Engineer: The most distinctive residue of this site is a target phenylalanine, set among leucines and bordered by arginine and lysine side chains. The target is an anti-sigma factor antagonist from Sporomusaceae, possibly a single domain of it, and the binder is a nanobody, numbered sequentially instead of by an antibody scheme.

Target: MEVNKVGEITVVTILTRVDANSAKAVETKMSELLSGGTKKIVCNFSQNEYISSAGLRVFLSVLKTMRKSGGSIALCSLRPQVSEVFDMAGFIPLFTICDTADEAIQQLS

Starting binder: QVQLQESGGGLVQAGGSLRLSCAASGGTSSLKMMAWFRQAPGKAREFAAGIDLAIEYLDYEDSVKGRFTISRDNAKNTMYLQMNSLKPEDTAVYYCAATGTLDIDLWDRESGYDYWGKGTQVTVSS

Here is the predicted structure of the unmutated complex.
């Protein structure tokens, strides 16, 4: 999972598949970023083709942590099938969701 | 109207276990969140554990993590709270709560829930 910085914003490129096996790796990486003091995160879903309920729980946990700490998270480039999974879970109105990483970076700036 | 009925409370010695049940009826397909709150004598009603009904995201108040486990039986519209390693400070009336609104900022707050049971007493003796 790649991590890059743009100014004060941390951009994380999400794995192609976030399933029950890989959701733990995503959780661990996000926890490391948050404990390290990261306040602004963009999650780039451009390469993500699949997310399980375990993966959704990780992102919900991250959102909750960010809101308690005063940080911000935005998601971007969700493919239609992944966007539908978020929608079915009722998560679309919970997250800031943008079409592109540049738009998400702008939103958090 | 959604109705919630708690059961399973009682008297238990410290270190013991209890399992609470919350049976939901009436309009339950609209529910998004369910939770357990508790009210100790002379204190405000406070969040203990909650569950998002779509993906079963579980959340626990820090003092109960590792000791309490929330679960659900979808076929029976029943939520459970397994309480292990009980302490005297766990003595409280335990309330089941539910809402049809998914609001992550309010789900650990009393104001986030529209429907409430009448409560069940849990008493933990030392």
């Amino acid at each position: 999972m790649e991590v890059n910085k743009v100014g004060e914003i941390t951009v994380v490129t999400i794995l192609t598949r976030v399933d029950a096996n890989s959701a733990k790796a995503v959780e661990t990486k996000m926890s490391e970023l948050l404990s390290g003091g990261t306040k602004k995160i963009v999650c780039n879903f451009s390469q993500n083709e699949y997310i399980s309920s375990a993966g959704l729980r990780v992102f919900l946990s991250v959102l909750k942590t960010m809101r308690k700490s005063g940080g911000s998270i935005a998601l971007c480039s969700l493919r239609p099938q992944v966007s539908e999974v978020f929608d079915m879970a009722g998560f679309i109105p919970l997250f800031t969701i943008c079409d592109t990483a540049d738009e998400a970076i702008q939103q958090l700036s | 109207q959604v109705q919630l009925q708690e059961s399973g409370g009682g008297l238990v010695q410290a270190g013991g276990s209890l399992r609470l049940s919350c049976a939901a009826s009436g309009g339950t397909s609209s529910l998004k969140m369910m939770a357990w709150f508790r009210q100790a004598p002379g204190k405000a009603r406070e969040f203990a554990a909650g569950i998002d009904l779509a993906i079963e995201y579980l959340d626990y108040e820090d003092s109960v993590k590792g000791r309490f486990t929330i679960s659900r039986d979808n076929a029976k519209n029943t939520m459970y709270l397994q309480m292990n390693s009980l302490k005297p400070e766990d003595t409280a009336v335990y309330y089941c709560a539910a809402t049809g609104t998914l609001d992550i900022d309010l789900w650990d707050r009393e104001s986030g829930y529209d429907y409430w049971g009448k409560g069940t007493q849990v008493t933990v003796s030392s």

How do the two meet?

Analyst: Every structure and outcome here is predicted, with no binding measurements behind it. In the binder's CDR2, I55 lies against target L56, R57 and F91, Y57 covers R57, L60 and S61, and D59 forms a salt bridge with K64. In CDR3, L102 touches target F91 and L94, I104 spans L60, L63, K64 and R67, D105 pairs with R67, and W107 rests on L60. Each design is compared with the best so far, the reference.

Engineer: What does the binder mutation D52V do in CDR2?

Analyst: It ranks better and becomes the reference. The aspartate only grazes target F91, whereas the valine sits against L60, although binder W107 loses its own contact there. A nonpolar side chain probably suits this greasy patch better than a carboxylate, which is costly to shield from water.

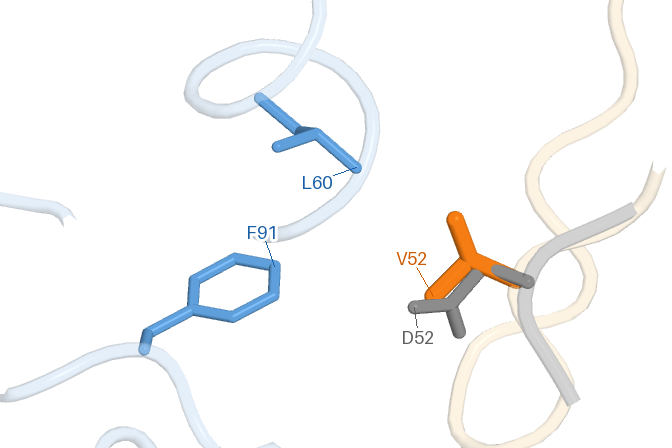
D52V beside target L60 and F91, with the old side chain gray, the new one orange and target residues blue. Dashes in these pictures mark polar contacts in a single prediction; some don't hold up in repeat predictions, and the text doesn't count them.

Engineer: And L102R, in CDR3?

Analyst: That design is predicted to bind far worse. The leucine nestles against target F91 and L94, while with arginine no reliable arrangement of the complex emerges. There are no new contacts to inspect, but a long, charged side chain is a plausible misfit between those hydrophobic residues.

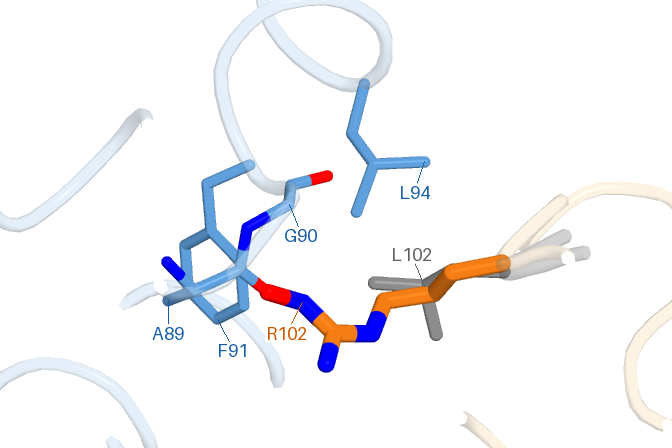
L102R with target A89, G90, F91 and L94.

Engineer: What about A54G together with I55F?

Analyst: The pair ranks far worse. In the reference, binder A54 brushes target A89, and I55 touches L56, R57 and F91, with a backbone hydrogen bond to R57. After the mutations, the binder's placement is uncertain. The ring may be too bulky, or glycine may loosen CDR2; this design cannot separate the two.

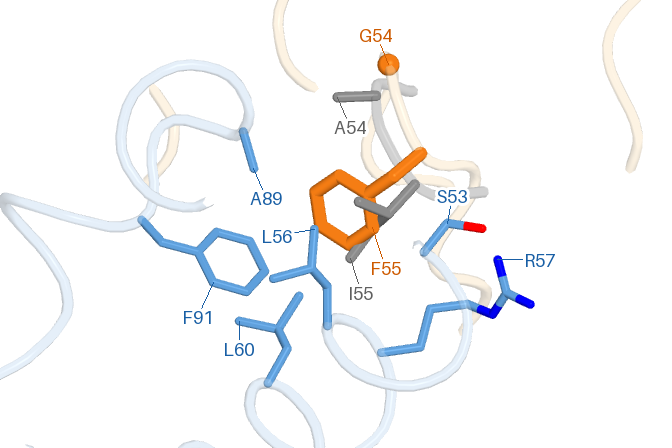
A54G and I55F near target L56, R57, A89 and F91.

Engineer: How does D105W fare in CDR3?

Analyst: It is predicted to impair binding severely. Tryptophan lies against target L63 and R67, but the aspartate's salt bridge to R67 is gone, and binder I104 loses L63. The added surface apparently fails to repay those losses.

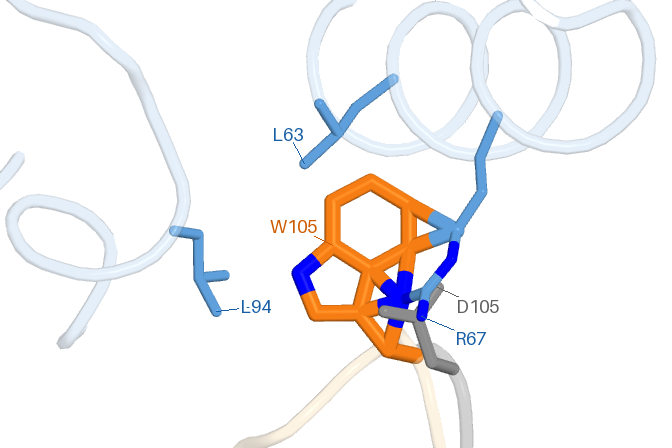
D105W with target L63, R67 and L94.

Engineer: Back in CDR2, what happens with I55P?

Analyst: It ranks far worse. The isoleucine's contacts with target L56, R57 and F91 give way to a complex that cannot be modelled with confidence. Proline restricts the backbone and lacks an amide hydrogen, so it may disturb a stretch of loop that hydrogen-bonds to R57.

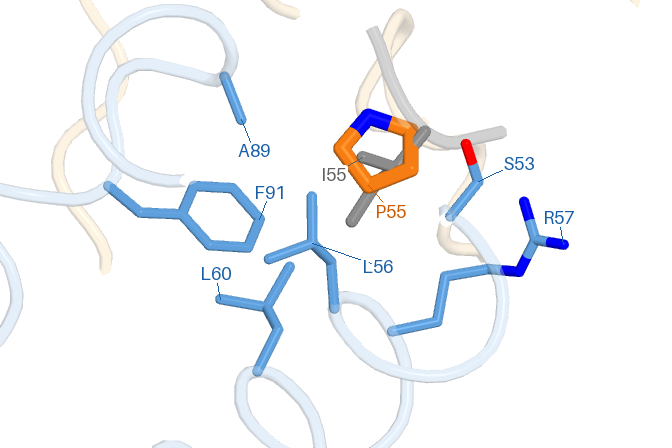
I55P near target L56, R57 and F91.

Engineer: What does D105L do?

Analyst: Predicted binding is much worse. Leucine still touches target R67 but cannot pair with its charge. Both hydrophobic replacements for binder D105 thus fare badly, suggesting that in this arrangement mere contact with the arginine is a poor substitute for the salt bridge.

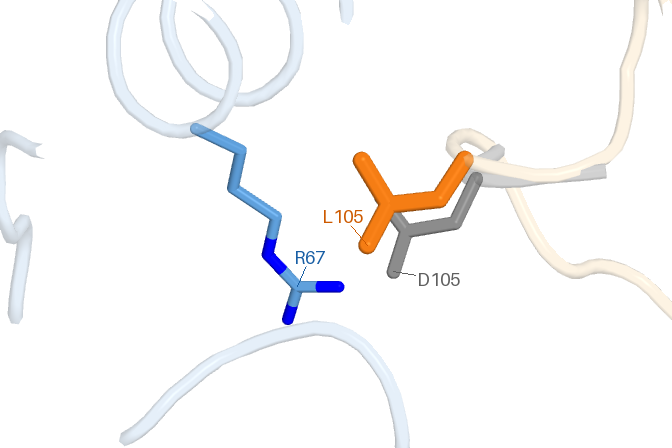
D105L beside target R67.

Engineer: And I55V?

Analyst: This mutation is predicted to improve binding, and joins D52V in the reference. Valine keeps the isoleucine's contacts with target L56, R57 and F91, including the backbone hydrogen bond, so the contacts don't explain the gain. Perhaps a side chain one carbon smaller fits more easily.

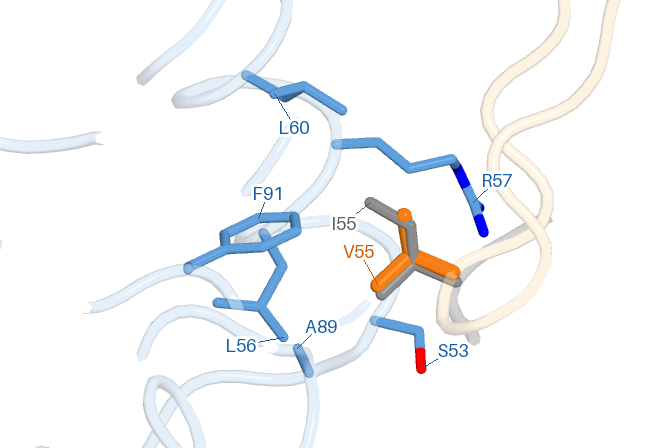
I55V with target S53, L56, R57 and F91.

Engineer: What comes of I104Q with L106G, both in CDR3?

Analyst: Together they rank better, and both are carried forward. Where isoleucine lay against target L63, K64 and R67, glutamine touches L94, makes a backbone-to-backbone hydrogen bond with P93 and hydrogen-bonds to the backbone of F95. Binder L106 had no lasting contact, and G106 just skims R67.

The interface shifts more widely too: binder V52 gains target F91, V55 gains S53, and D59 lies more snugly against K64. The D105 salt bridge disappears, so it is dispensable in this new arrangement. Glycine may let the loop turn while glutamine anchors it, but neither mutation can be credited alone.

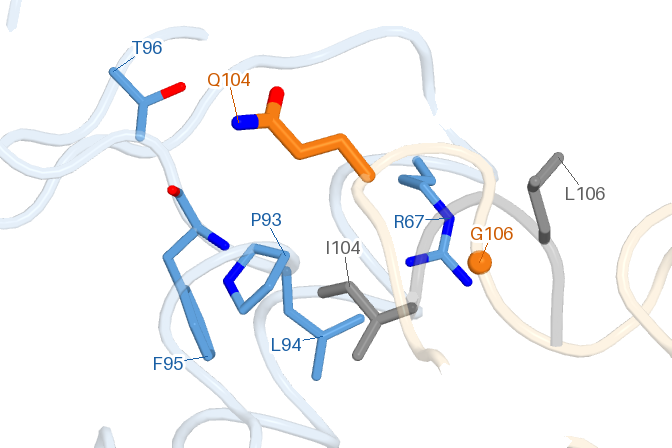
I104Q and L106G, with the old binder laid onto the new pose, near target R67, P93, L94 and F95.

Engineer: What about K32F, in CDR1?

Analyst: It is predicted to bind far worse. Lysine touches only target G90, while phenylalanine spreads over A89, G90, F91 and L94. Meanwhile, binder V52 and L102 lose F91, and W107 loses L94. The ring seems to compete for a surface that other binder residues already serve well.

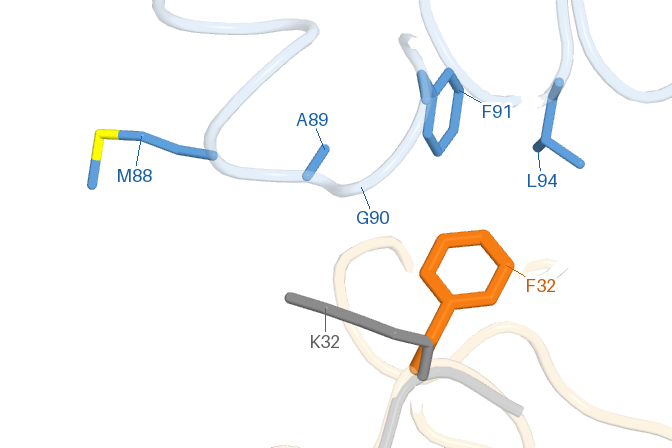
K32F with target A89, G90, F91 and L94.

Engineer: How does W107F turn out in CDR3?

Analyst: The design ranks far worse. Phenylalanine touches target L60 and L94 just as tryptophan does, but binder Q104 loses its backbone hydrogen bond with P93. That is little to explain so large a drop. The bigger indole may fill the space more fully or brace the loop.

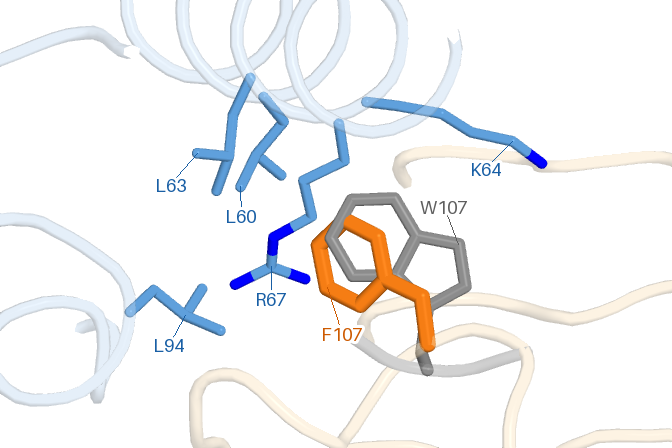
W107F among target L60, L63, K64 and L94.

Engineer: And D59N, in CDR2?

Analyst: It is predicted to impair binding greatly. Asparagine stays against target K64, but the salt bridge becomes a neutral hydrogen bond. Binder Q104 also loses its bonds to P93 and F95. Binder D108 gains a salt bridge with target R67, though binder R109 brings a like charge near that arginine. Since the side chain's shape hardly changes, the missing charge is the likely cause.

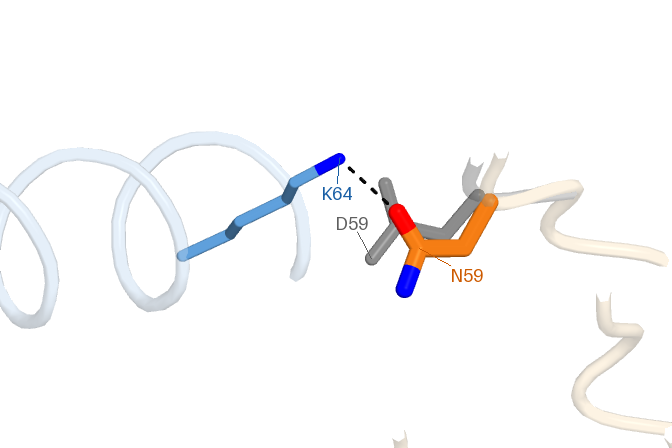
D59N beside target K64.

Engineer: What does V55T do?

Analyst: It ranks much worse. Threonine retains target L56, R57, F91 and the backbone hydrogen bond, losing only S53. It has nearly valine's shape but swaps a methyl for a hydroxyl, which probably sits poorly next to leucine and phenylalanine.

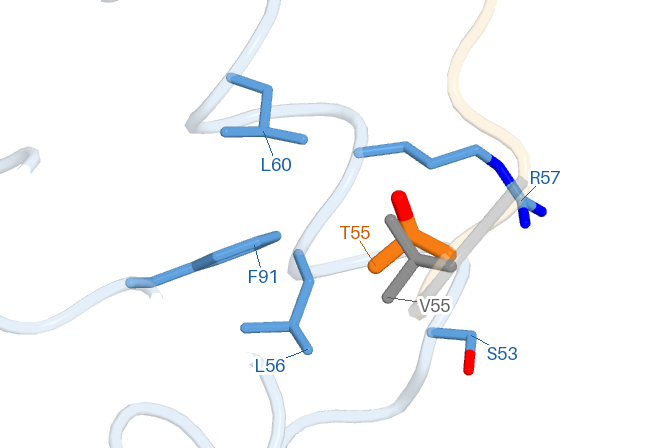
V55T with target S53, L56, R57 and F91.

Engineer: What about V55I combined with Y57L?

Analyst: That combination is predicted to bind far worse. Isoleucine touches target A89, abandoning the valine's site around L56, R57 and F91 and its hydrogen bond. Leucine meets L56 and R57, where tyrosine covered R57, L60 and S61. Binder V52 moves from L60 to A89, A54 loses A89, and D59 loosens against K64, although E61 gains a salt bridge to K64 and W107 reaches L63.

CDR2 appears to have slid. Isoleucine occupied the valine's site in earlier designs, which casts suspicion on the loss of tyrosine, but Y57L is not seen alone.

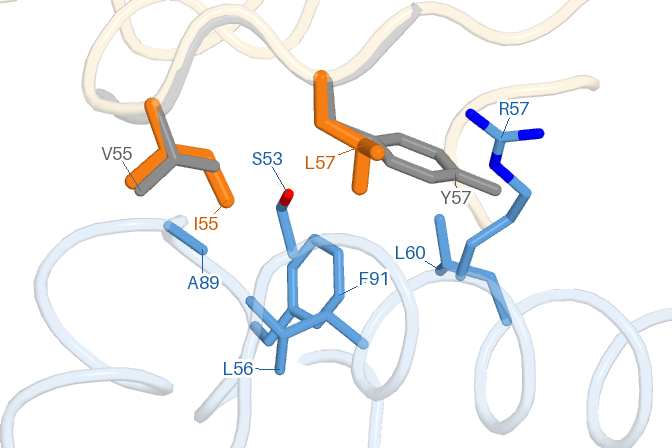
V55I and Y57L, with the old binder laid onto the new pose, near target L56, R57, L60, A89 and F91.

Engineer: How does M33A fare in CDR1?

Analyst: It ranks better and is taken into the reference. Neither methionine nor alanine keeps up a contact with the target, so the effect is presumably indirect, perhaps through room for CDR3 to settle. Binder D105 gains a backbone hydrogen bond to target R67, W107 reaches L63, and D108 pairs with K64. Binder Q104 gives up L94 and its backbone bond with P93, so that bond is not essential.

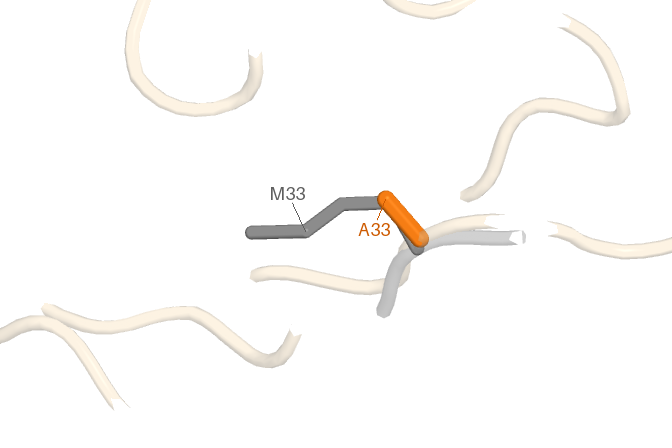
M33A, with no target residue close enough to be drawn.

Engineer: And D59W?

Analyst: The predicted binding is far worse. Tryptophan rests against target K64 without the aspartate's salt bridge, and binder D108 loses its bridge to that lysine too, while Q104 regains L94. As with asparagine, the result points to a need for negative charge here.

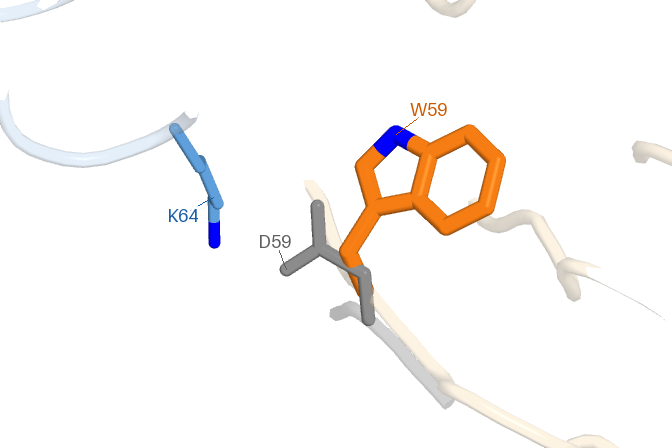
D59W beside target K64.

Engineer: What happens with L102V?

Analyst: It ranks worse, so the reference stands. Leucine touches both target F91 and L94, whereas valine keeps only L94, and binder D103 picks up P93. Valine is suitably nonpolar but seems too short to reach the phenylalanine.

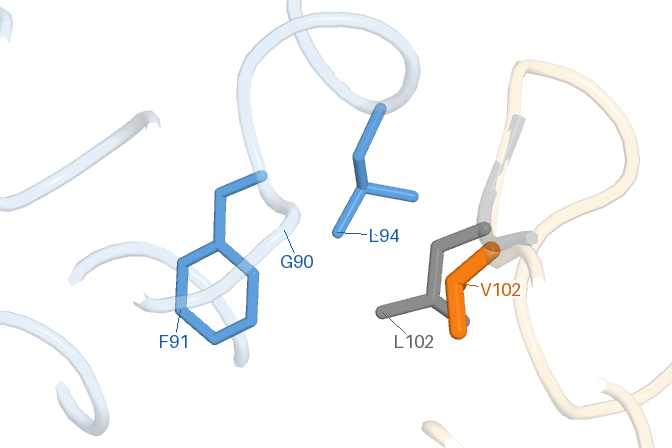
L102V with target G90, F91 and L94.

Engineer: Which design is best overall?

Analyst: The one carrying M33A, D52V, I55V, I104Q and L106G. It ranks far better than the start, and its interface is predicted with confidence. In it, binder Q104 hydrogen-bonds to target T96, and D108 pairs with both K64 and R67.

Final binder: QVQLQESGGGLVQAGGSLRLSCAASGGTSSLKAMAWFRQAPGKAREFAAGIVLAVEYLDYEDSVKGRFTISRDNAKNTMYLQMNSLKPEDTAVYYCAATGTLDQDGWDRESGYDYWGKGTQVTVSS

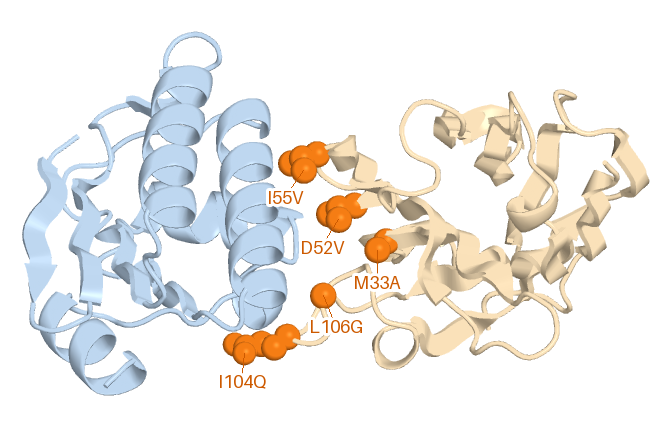
The whole final complex, with the target pale blue, the binder pale orange and side chains that differ from the start shown as orange spheres.

Engineer: So what does this target want from a binder?

Analyst: The predictions favor well-sized nonpolar side chains over target L56, L60, F91 and L94: valine at binder positions 52 and 55, leucine at 102 and tryptophan at 107. Binder Y57 stays across target R57, L60 and S61. At the basic edge they favor acids, above all binder D59 against target K64, joined by E61 and D108. Away from the hydrophobic core, they favor glutamine at 104 together with glycine at 106, and a small alanine at 33.

They disfavor charge at binder 52 or 102, a hydroxyl or proline at 55, smaller side chains at 102 or 107, and a ring at 32 that crowds its neighbours. They also argue against neutralizing D59 or making D105 hydrophobic, even when the replacement still touches the same target residue.